# Reading a minibinder interface on an AlpA family regulator

On the AlpA family phage regulatory protein from Xanthomonas, a patch of largely hydrophobic strands lies beside an N-terminal loop and a polar, arginine-bearing rim. An 84-residue minibinder covers this surface with its first and third helices. Every structure and binding outcome here is computed, and none comes from a measurement.

Target sequence: MQQHDLITGSQAARIAGISRTQVGRLAASGDFPAAVKFSARIILWNRVEVQAWADWHREQDAPDPVDDE

Starting binder: SPEAIAEEVARLIYNLVDEFEEFKERGGRDDGPVLRALERLRRELESASEESKRDAKEVLRFLIEHAKPRLRRAFQAVLDELEQ

The two are predicted to dock like this:
């Protein structure tokens, strides 16, 4: 069983560089790491997955010297 | 009201998780803020519903697995209290 750190949606937003609202929206549409739901009131995210998502999107958003068409 | 207590417990759980993450980001130095967040949560749980206590137990079980000995002992003490 994998060990992983859990973080709040606010921390996920901070790491990902997006708003807390976007974290919820993107997770619901499958465009962000899935939430880990403990209950109706307690919803958390896997820090490693969020960091990986953030790293991928930072690399894609970085200026490239050459664009492929 | 019972709803207000449940909302406050949820906020305190989120705060505890946030403080624990911040503690780890600081290199595991100064667990004071985590211990204070834990104590606030513990006090609010005295008046909380069984659902709120279950939420807290589930999160504490997870945090224990990632905690250094001093915090692990503190988390375990609260978990034990809830399981009485």
């Amino acid at each position: 069983m994998q060990q992983h750190d859990l973080i709040t949606g606010s921390q996920a937003a901070r790491i990902a560089g997006i708003s807390r609202t976007q974290v919820g929206r993107l997770a619901a549409s499958g465009d962000f790491p899935a939430a880990v739901k403990f209950s109706a009131r307690i919803i958390l995210w896997n820090r490693v997955e969020v960091q990986a998502w953030a790293d991928w999107h930072r690399e894609q958003d970085a200026p490239d010297p050459v664009d492929d068409e | 009201s019972p709803e207000a207590i449940a909302e406050e417990v949820a906020r305190l759980i989120y705060n505890l998780v946030d403080e624990f993450e911040e503690f780890k980001e600081r290199g595991g130095r100064d667990d004071g803020p985590v211990l204070r967040a834990l104590e606030r949560l513990r006090r609010e749980l005295e008046s909380a519903s069984e659902e709120s206590k279950r939420d807290a137990k589930e999160v504490l079980r997870f945090l224990i697995e990632h905690a250094k000995p001093r915090l692990r002992r503190a988390f375990q003490a609260v978990l034990d209290e809830l399981e009485q």

Each variant is built on the current lead and compared with it, beginning with the starting binder. Replacements are always in the binder.

## 1. E21->W

Would swapping the current lead for the E21->W variant improve binding?

Prediction: No, it's a lateral change. On helix 1, E21 forms a salt bridge with target R47 and touches I7 and Q11, but sits near the like-charged D5. Tryptophan rests against target D5 and I7 and hydrogen-bonds to the L6 backbone. These gains may simply offset the lost salt bridge.

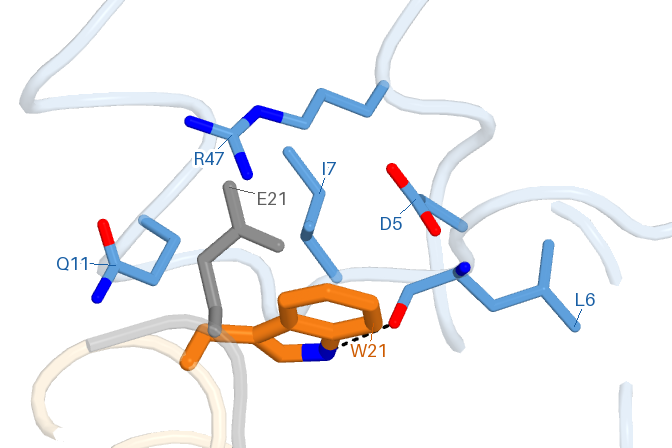
E21->W, with the old side chain in gray, the new one in orange, and target D5, L6, I7, Q11 and R47 in blue. Each close-up shows one of several predicted models, with close polar atoms joined by dashes; the text counts only contacts that most of the models share.

## 2. E7->W and E21->D

Does the variant with E7->W and E21->D gain or lose affinity?

Prediction: Neither; affinity is about the same. On helix 1, W7 leans on target R41, which the glutamate only grazes. D21 keeps the salt bridge to target R47 and hydrogen-bonds to Q11, but leaves I7. Binder E25 also pairs with R47, yet the rearrangement brings no net benefit.

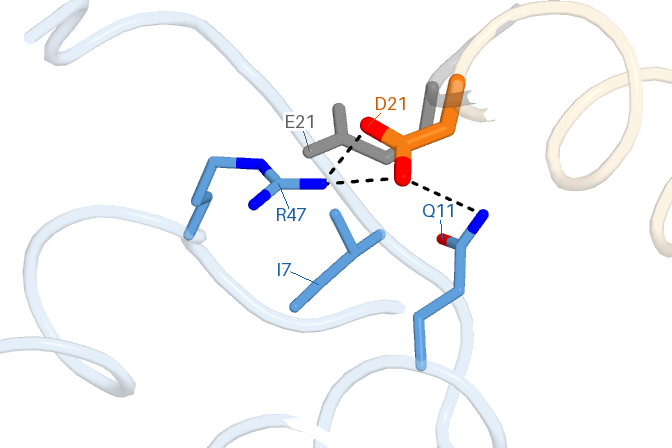
E21->D beside target I7, Q11 and R47.

## 3. E65->D

For binding to the target, is E65->D an upgrade or a downgrade?

Prediction: Neither; a sideways move. Neither acid holds a steady target contact from this helix 3 position, which probably explains why shortening the side chain matters so little.

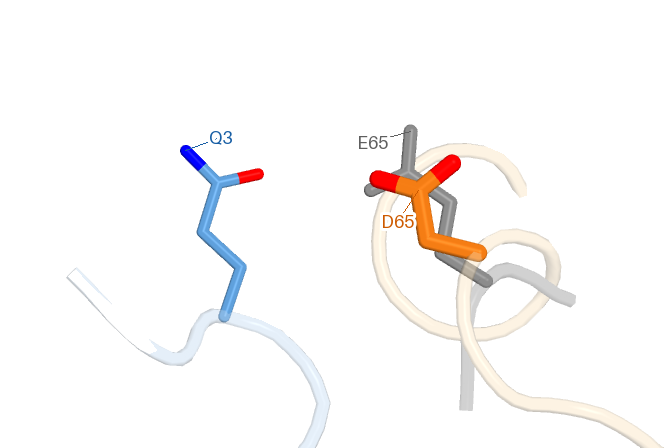
E65->D shown with target Q3.

## 4. E7->D and D18->N

Would adopting E7->D with D18->N improve on the current lead?

Prediction: No, a setback. In the lead, binder E7 only brushes target R41, while D18, also on helix 1, hydrogen-bonds to target T8. The variant cannot be placed reliably on the target, so its contacts cannot tell us which replacement is responsible.

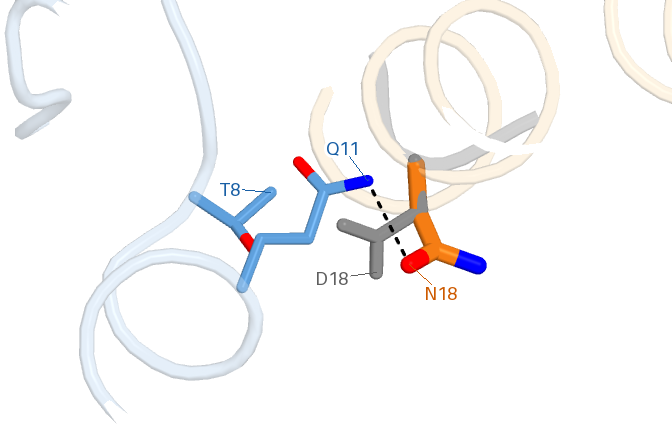
D18->N beside target T8 and Q11.

## 5. E7->P and Y14->I

Is affinity gained or lost with E7->P and Y14->I?

Prediction: It is lost. Binder Y14 lies against target T8, I42 and L44 and hydrogen-bonds to the backbone of R41 and I43. Isoleucine lacks both ring and hydroxyl, and proline can disrupt helix 1. Either could hurt, and the variant's binding geometry is too uncertain to separate them.

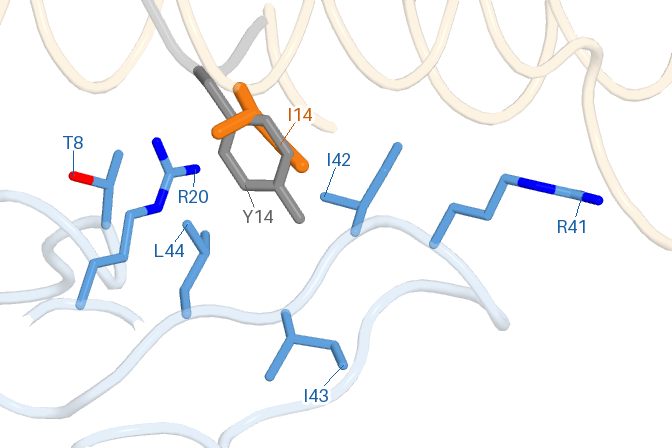
Y14->I with target T8, R20, R41, I42, I43 and L44.

## 6. E7->D

Is E7->D alone an upgrade or a downgrade?

Prediction: Neither; a sideways step. Aspartate turns a glancing contact with target R41 into a salt bridge, while binder H66 stops packing against target H4. Since this replacement is tolerated alone, D18->N becomes the likelier cause of the setback in variant 4.

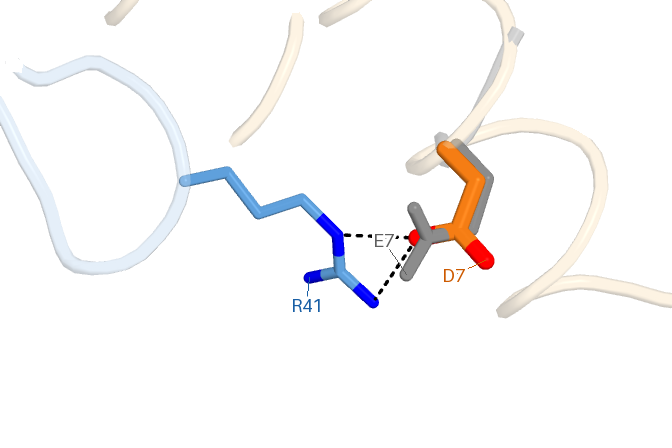
E7->D beside target R41.

## 7. E21->N and H66->N

Would trading the current lead for the variant with E21->N and H66->N improve binding?

Prediction: Yes, an improvement. N21 removes a negative charge near target D5 and hydrogen-bonds to both the L6 backbone and Q11, while binder E25 takes over the salt bridge to target R47. On helix 3, H66 touches target Q3 and bonds to H4 and D5, whereas N66 only skims Q2 and H4.

Linking L6 with Q11, which neither W21 nor D21 does, may be the advantage, but neither replacement is tested alone. Both carry forward in the new lead.

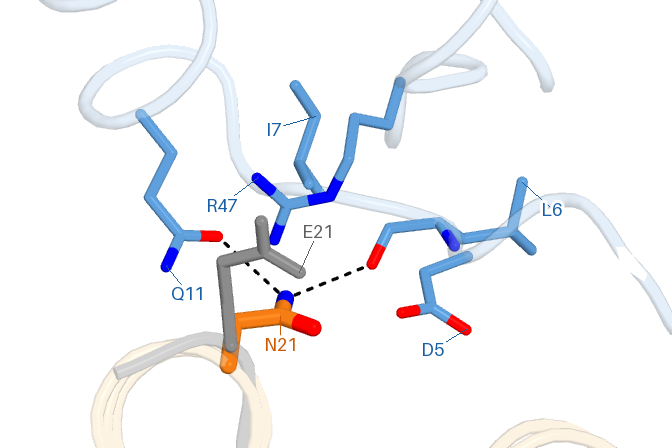
E21->N among target D5, L6, I7, Q11 and R47.

## 8. Y14->T

Does the Y14->T variant gain or lose affinity for the target?

Prediction: It loses affinity. Threonine still touches target T8, but gives up I42, L44 and the backbone hydrogen bonds to R41 and I43. Binder D18 also loses its packing against T8. The small side chain seems unable to span the distance that tyrosine covers.

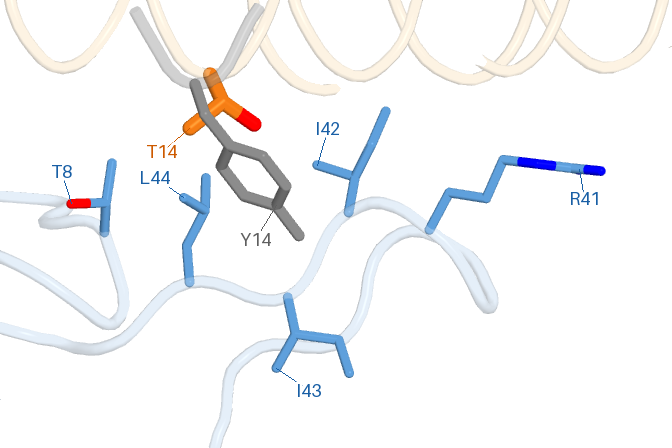
Y14->T with target T8, R41, I42, I43 and L44.

## 9. E3->Y

For binding, does E3->Y count as an upgrade or a downgrade?

Prediction: Neither; it comes out about level. Near the start of helix 1, E3 hardly reaches target R41, and tyrosine finds no lasting contact. The position appears to lie outside the working interface.

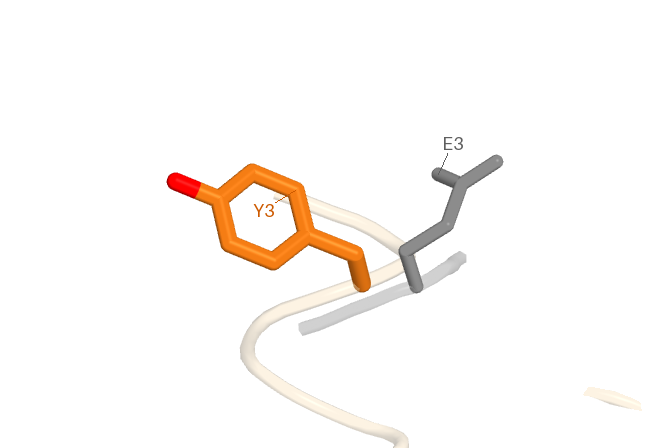
E3->Y, with no target residue near enough to draw.

## 10. V17->Y and D18->S

Would V17->Y together with D18->S give us a better binder?

Prediction: No, a large setback. In the lead, binder V17 sits against target T8, and D18 hydrogen-bonds to T8 and Q11. A bulky ring could crowd this spot, and serine lacks aspartate's charge and reach. With no dependable model of the bound variant, both explanations remain guesses.

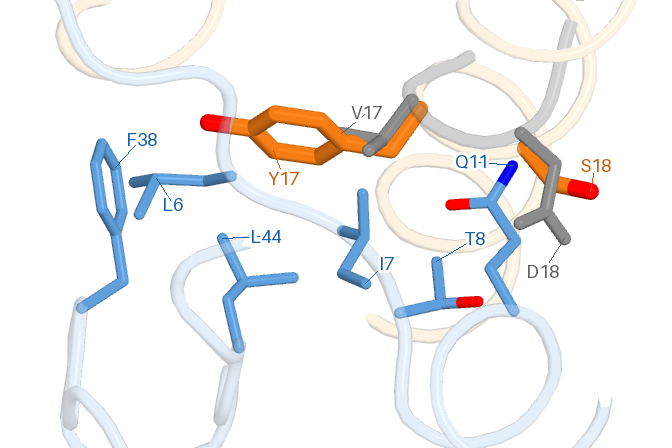
V17->Y and D18->S with target L6, I7, T8, Q11, F38 and L44.

## 11. A10->Y

Does affinity rise or fall with A10->Y?

Prediction: It rises. Alanine on helix 1 touches only target R41, while tyrosine reaches I42 as well. Binder V59 shifts from target F38 to I42, and binder A6 leaves R41. The ring probably helps by covering more of the nonpolar surface offered by isoleucine and the arginine's stalk. This variant becomes the current lead.

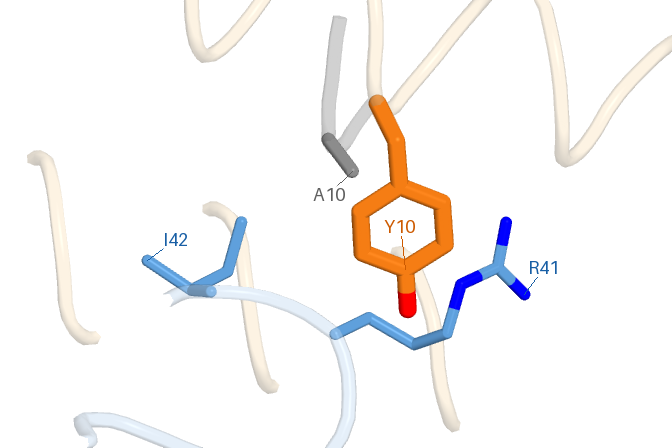
A10->Y beside target R41 and I42.

## 12. D18->Q

Is the D18->Q variant an upgrade or a downgrade for binding?

Prediction: A downgrade. D18 hydrogen-bonds to target T8 and nestles against T8 and Q11, but glutamine retains only the Q11 contact. A short carboxylate seems better suited to T8 than a longer, neutral amide.

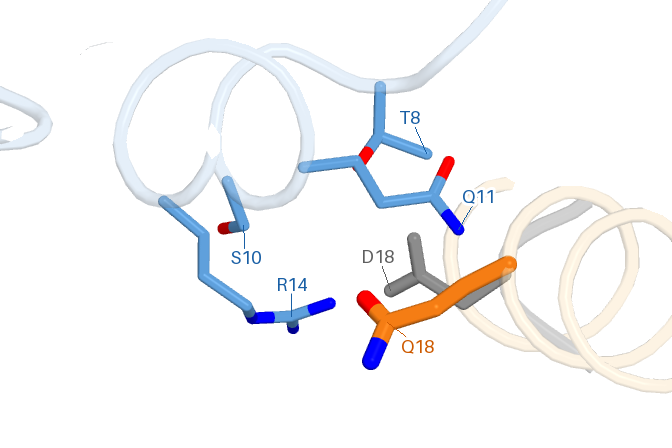
D18->Q with target T8, S10, Q11 and R14.

## 13. N21->K

Would switching to the N21->K variant improve our binder?

Prediction: No, a major setback. N21 hydrogen-bonds to target Q11 and the L6 backbone, while the lysine variant has no trustworthy bound arrangement. Size alone is an unlikely cause, since tryptophan is tolerated here in the starting binder. A positive charge near target R47 is a more plausible problem.

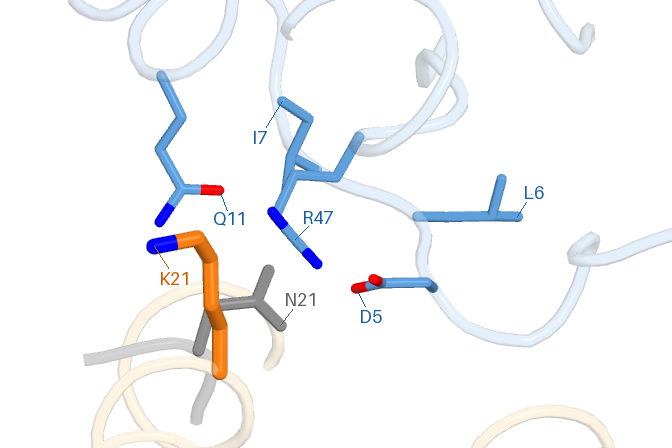
N21->K among target D5, L6, I7, Q11 and R47.

## 14. Y10->D and D18->S

Does combining Y10->D with D18->S gain or lose affinity?

Prediction: It loses a great deal. D10 still touches target R41 and I42 and adds a salt bridge to R41, but binder V59 parts from I42. S18 hydrogen-bonds to target Q11 and no longer engages T8. Losing the ring, the T8 bond or both could outweigh the new charge pair.

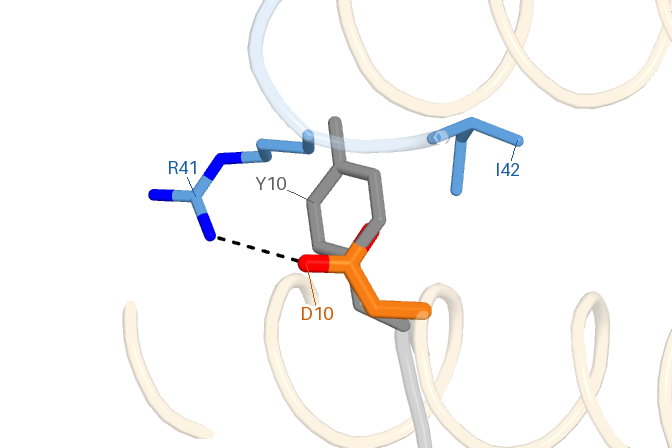
Y10->D beside target R41 and I42.

## 15. E22->Q

Does E22->Q upgrade or downgrade binding?

Prediction: A downgrade. E22 on helix 1 forms a salt bridge with target R14, whereas glutamine, similar in size but neutral, makes no stable contact. Binder D18 also loses its hold on target T8. The charge pair may therefore help position this whole stretch of helix.

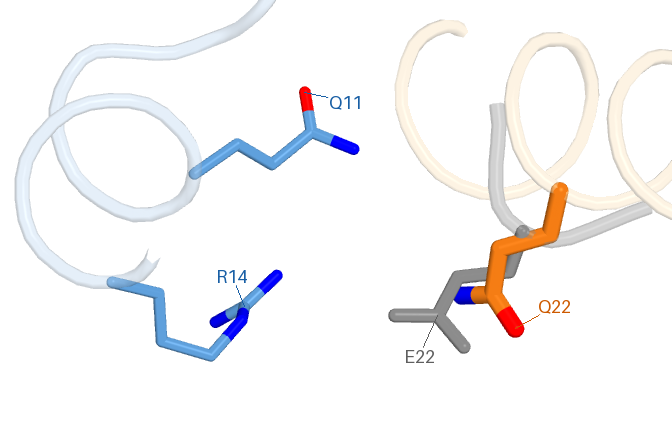
E22->Q with target Q11 and R14.

## 16. Y14->N

Would the Y14->N variant improve on the current lead?

Prediction: No, a severe setback. Like threonine, asparagine keeps only the contact with target T8. Packing against I42 and L44 disappears, along with the bonds to the R41 and I43 backbone. An amide can form hydrogen bonds, but apparently cannot deliver them this far from the helix.

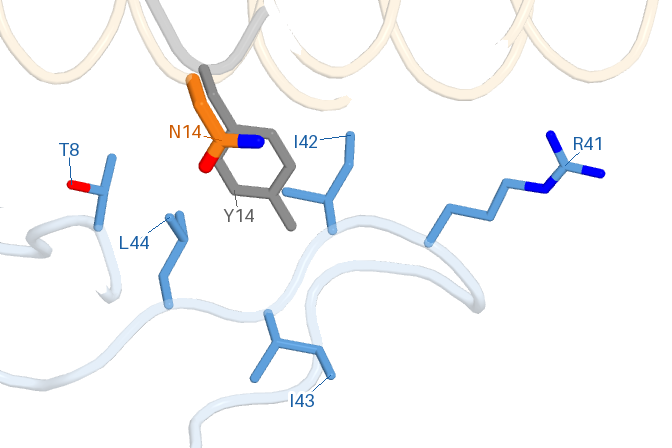
Y14->N with target T8, R41, I42, I43 and L44.

## 17. F62->Y

Does the F62->Y variant gain or lose affinity?

Prediction: It gains affinity. On helix 3, phenylalanine rests against target L6 and F38. Tyrosine preserves that packing and adds hydrogen bonds to the backbone of target D5 and L6. Its hydroxyl likely secures the loop without sacrificing the ring's fit. This variant becomes the current lead.

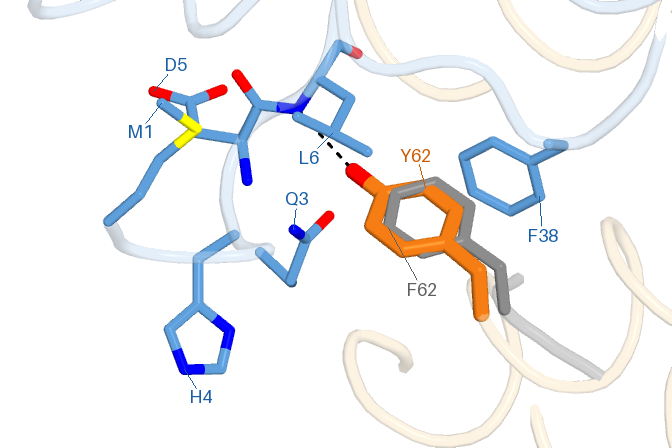
F62->Y with target M1, Q3, H4, D5, L6 and F38.

## 18. V59->I and Y62->R

Is V59->I paired with Y62->R an upgrade or a downgrade?

Prediction: A steep downgrade. I59 on helix 3 keeps target I42 and adds F38. R62 touches F38 too, but loses the L6 packing and the backbone bonds to D5 and L6, while binder Y14 slips off target I42. The contacts point toward arginine as the problem, though neither replacement is isolated.

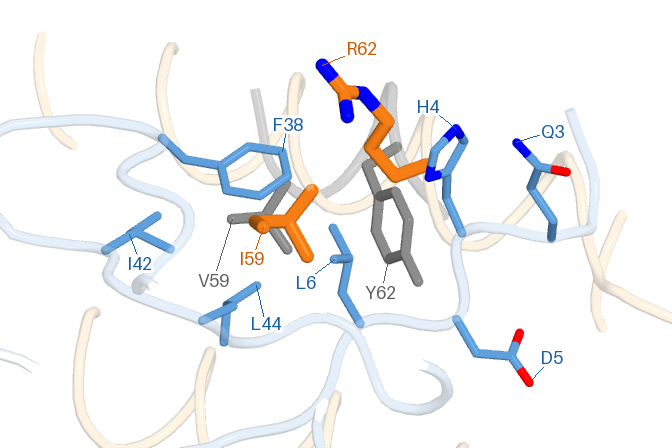
Y62->R and V59->I with target Q3, H4, D5, L6, F38, I42 and L44.

## 19. E58->Q

Would exchanging the current lead for the E58->Q variant improve binding?

Prediction: No, it's a lateral change. E58 on helix 3 only grazes target F38, while glutamine settles against it and hydrogen-bonds to its backbone. The contacts do not explain why this brings no gain, and the lead stays as it is.

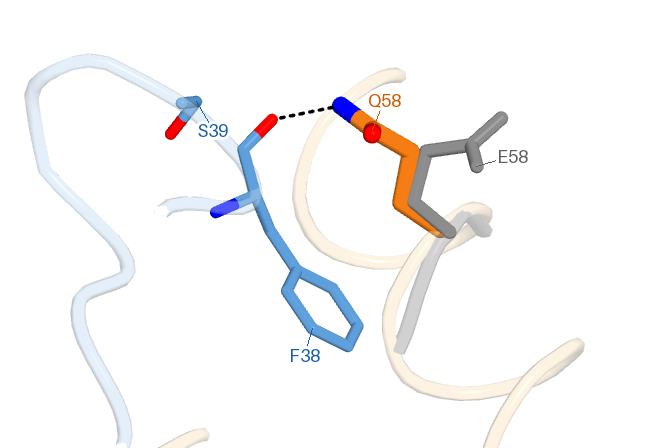
E58->Q beside target F38 and S39.

## The overall best design

Variant 17 is the best of the series. It carries A10->Y, E21->N, F62->Y and H66->N, has a confidently modelled interface, and is predicted to bind far better than the starting binder.

Final sequence: SPEAIAEEVYRLIYNLVDEFNEFKERGGRDDGPVLRALERLRRELESASEESKRDAKEVLRYLIENAKPRLRRAFQAVLDELEQ

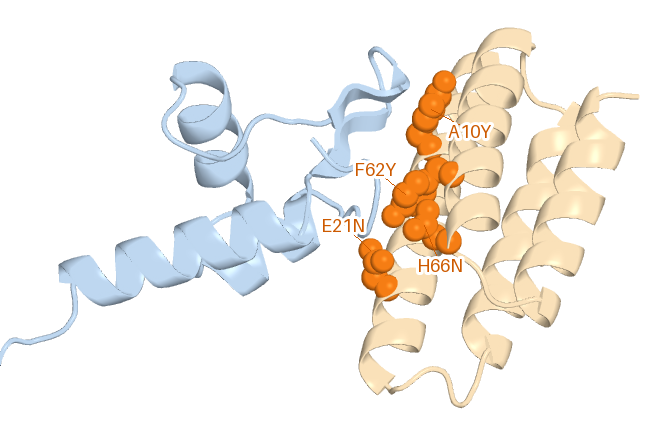
The whole final complex, with the target in pale blue, the binder in pale orange, and side chains that differ from the start as orange spheres.

## What this target wants from a binder

The predictions favor tyrosines over the target's hydrophobic patch. Binder Y14 and Y62 each combine ring packing with hydrogen bonds to the target backbone, Y14 at R41 and I43, and Y62 at D5 and L6. Binder Y10 covers target R41 and I42. Binder I13, V59 and D55 also gather around I42, with D55 bonding to target S39, though their individual importance is untested.

Along the polar rim, the favored binder residues are a short acid at 18 for target T8, a neutral amide at 21 for target L6 and Q11, and a negative charge at 22 for target R14. The benefit of N21 is seen only alongside N66. Binder K24 and E25 complete this edge by pairing with target D5 and R47.

The predictions argue against shrinking binder Y14, neutralizing D18 or E22, or placing lysine at 21. Tyrosine at 17, aspartate at 10, proline at 7 and arginine at 62 are also suspect, though each appears only with a second replacement. Extra contacts from positions 7 and 58 bring no expected gain, so the modelled priority is to keep the rings packed and the nearby polar groups matched.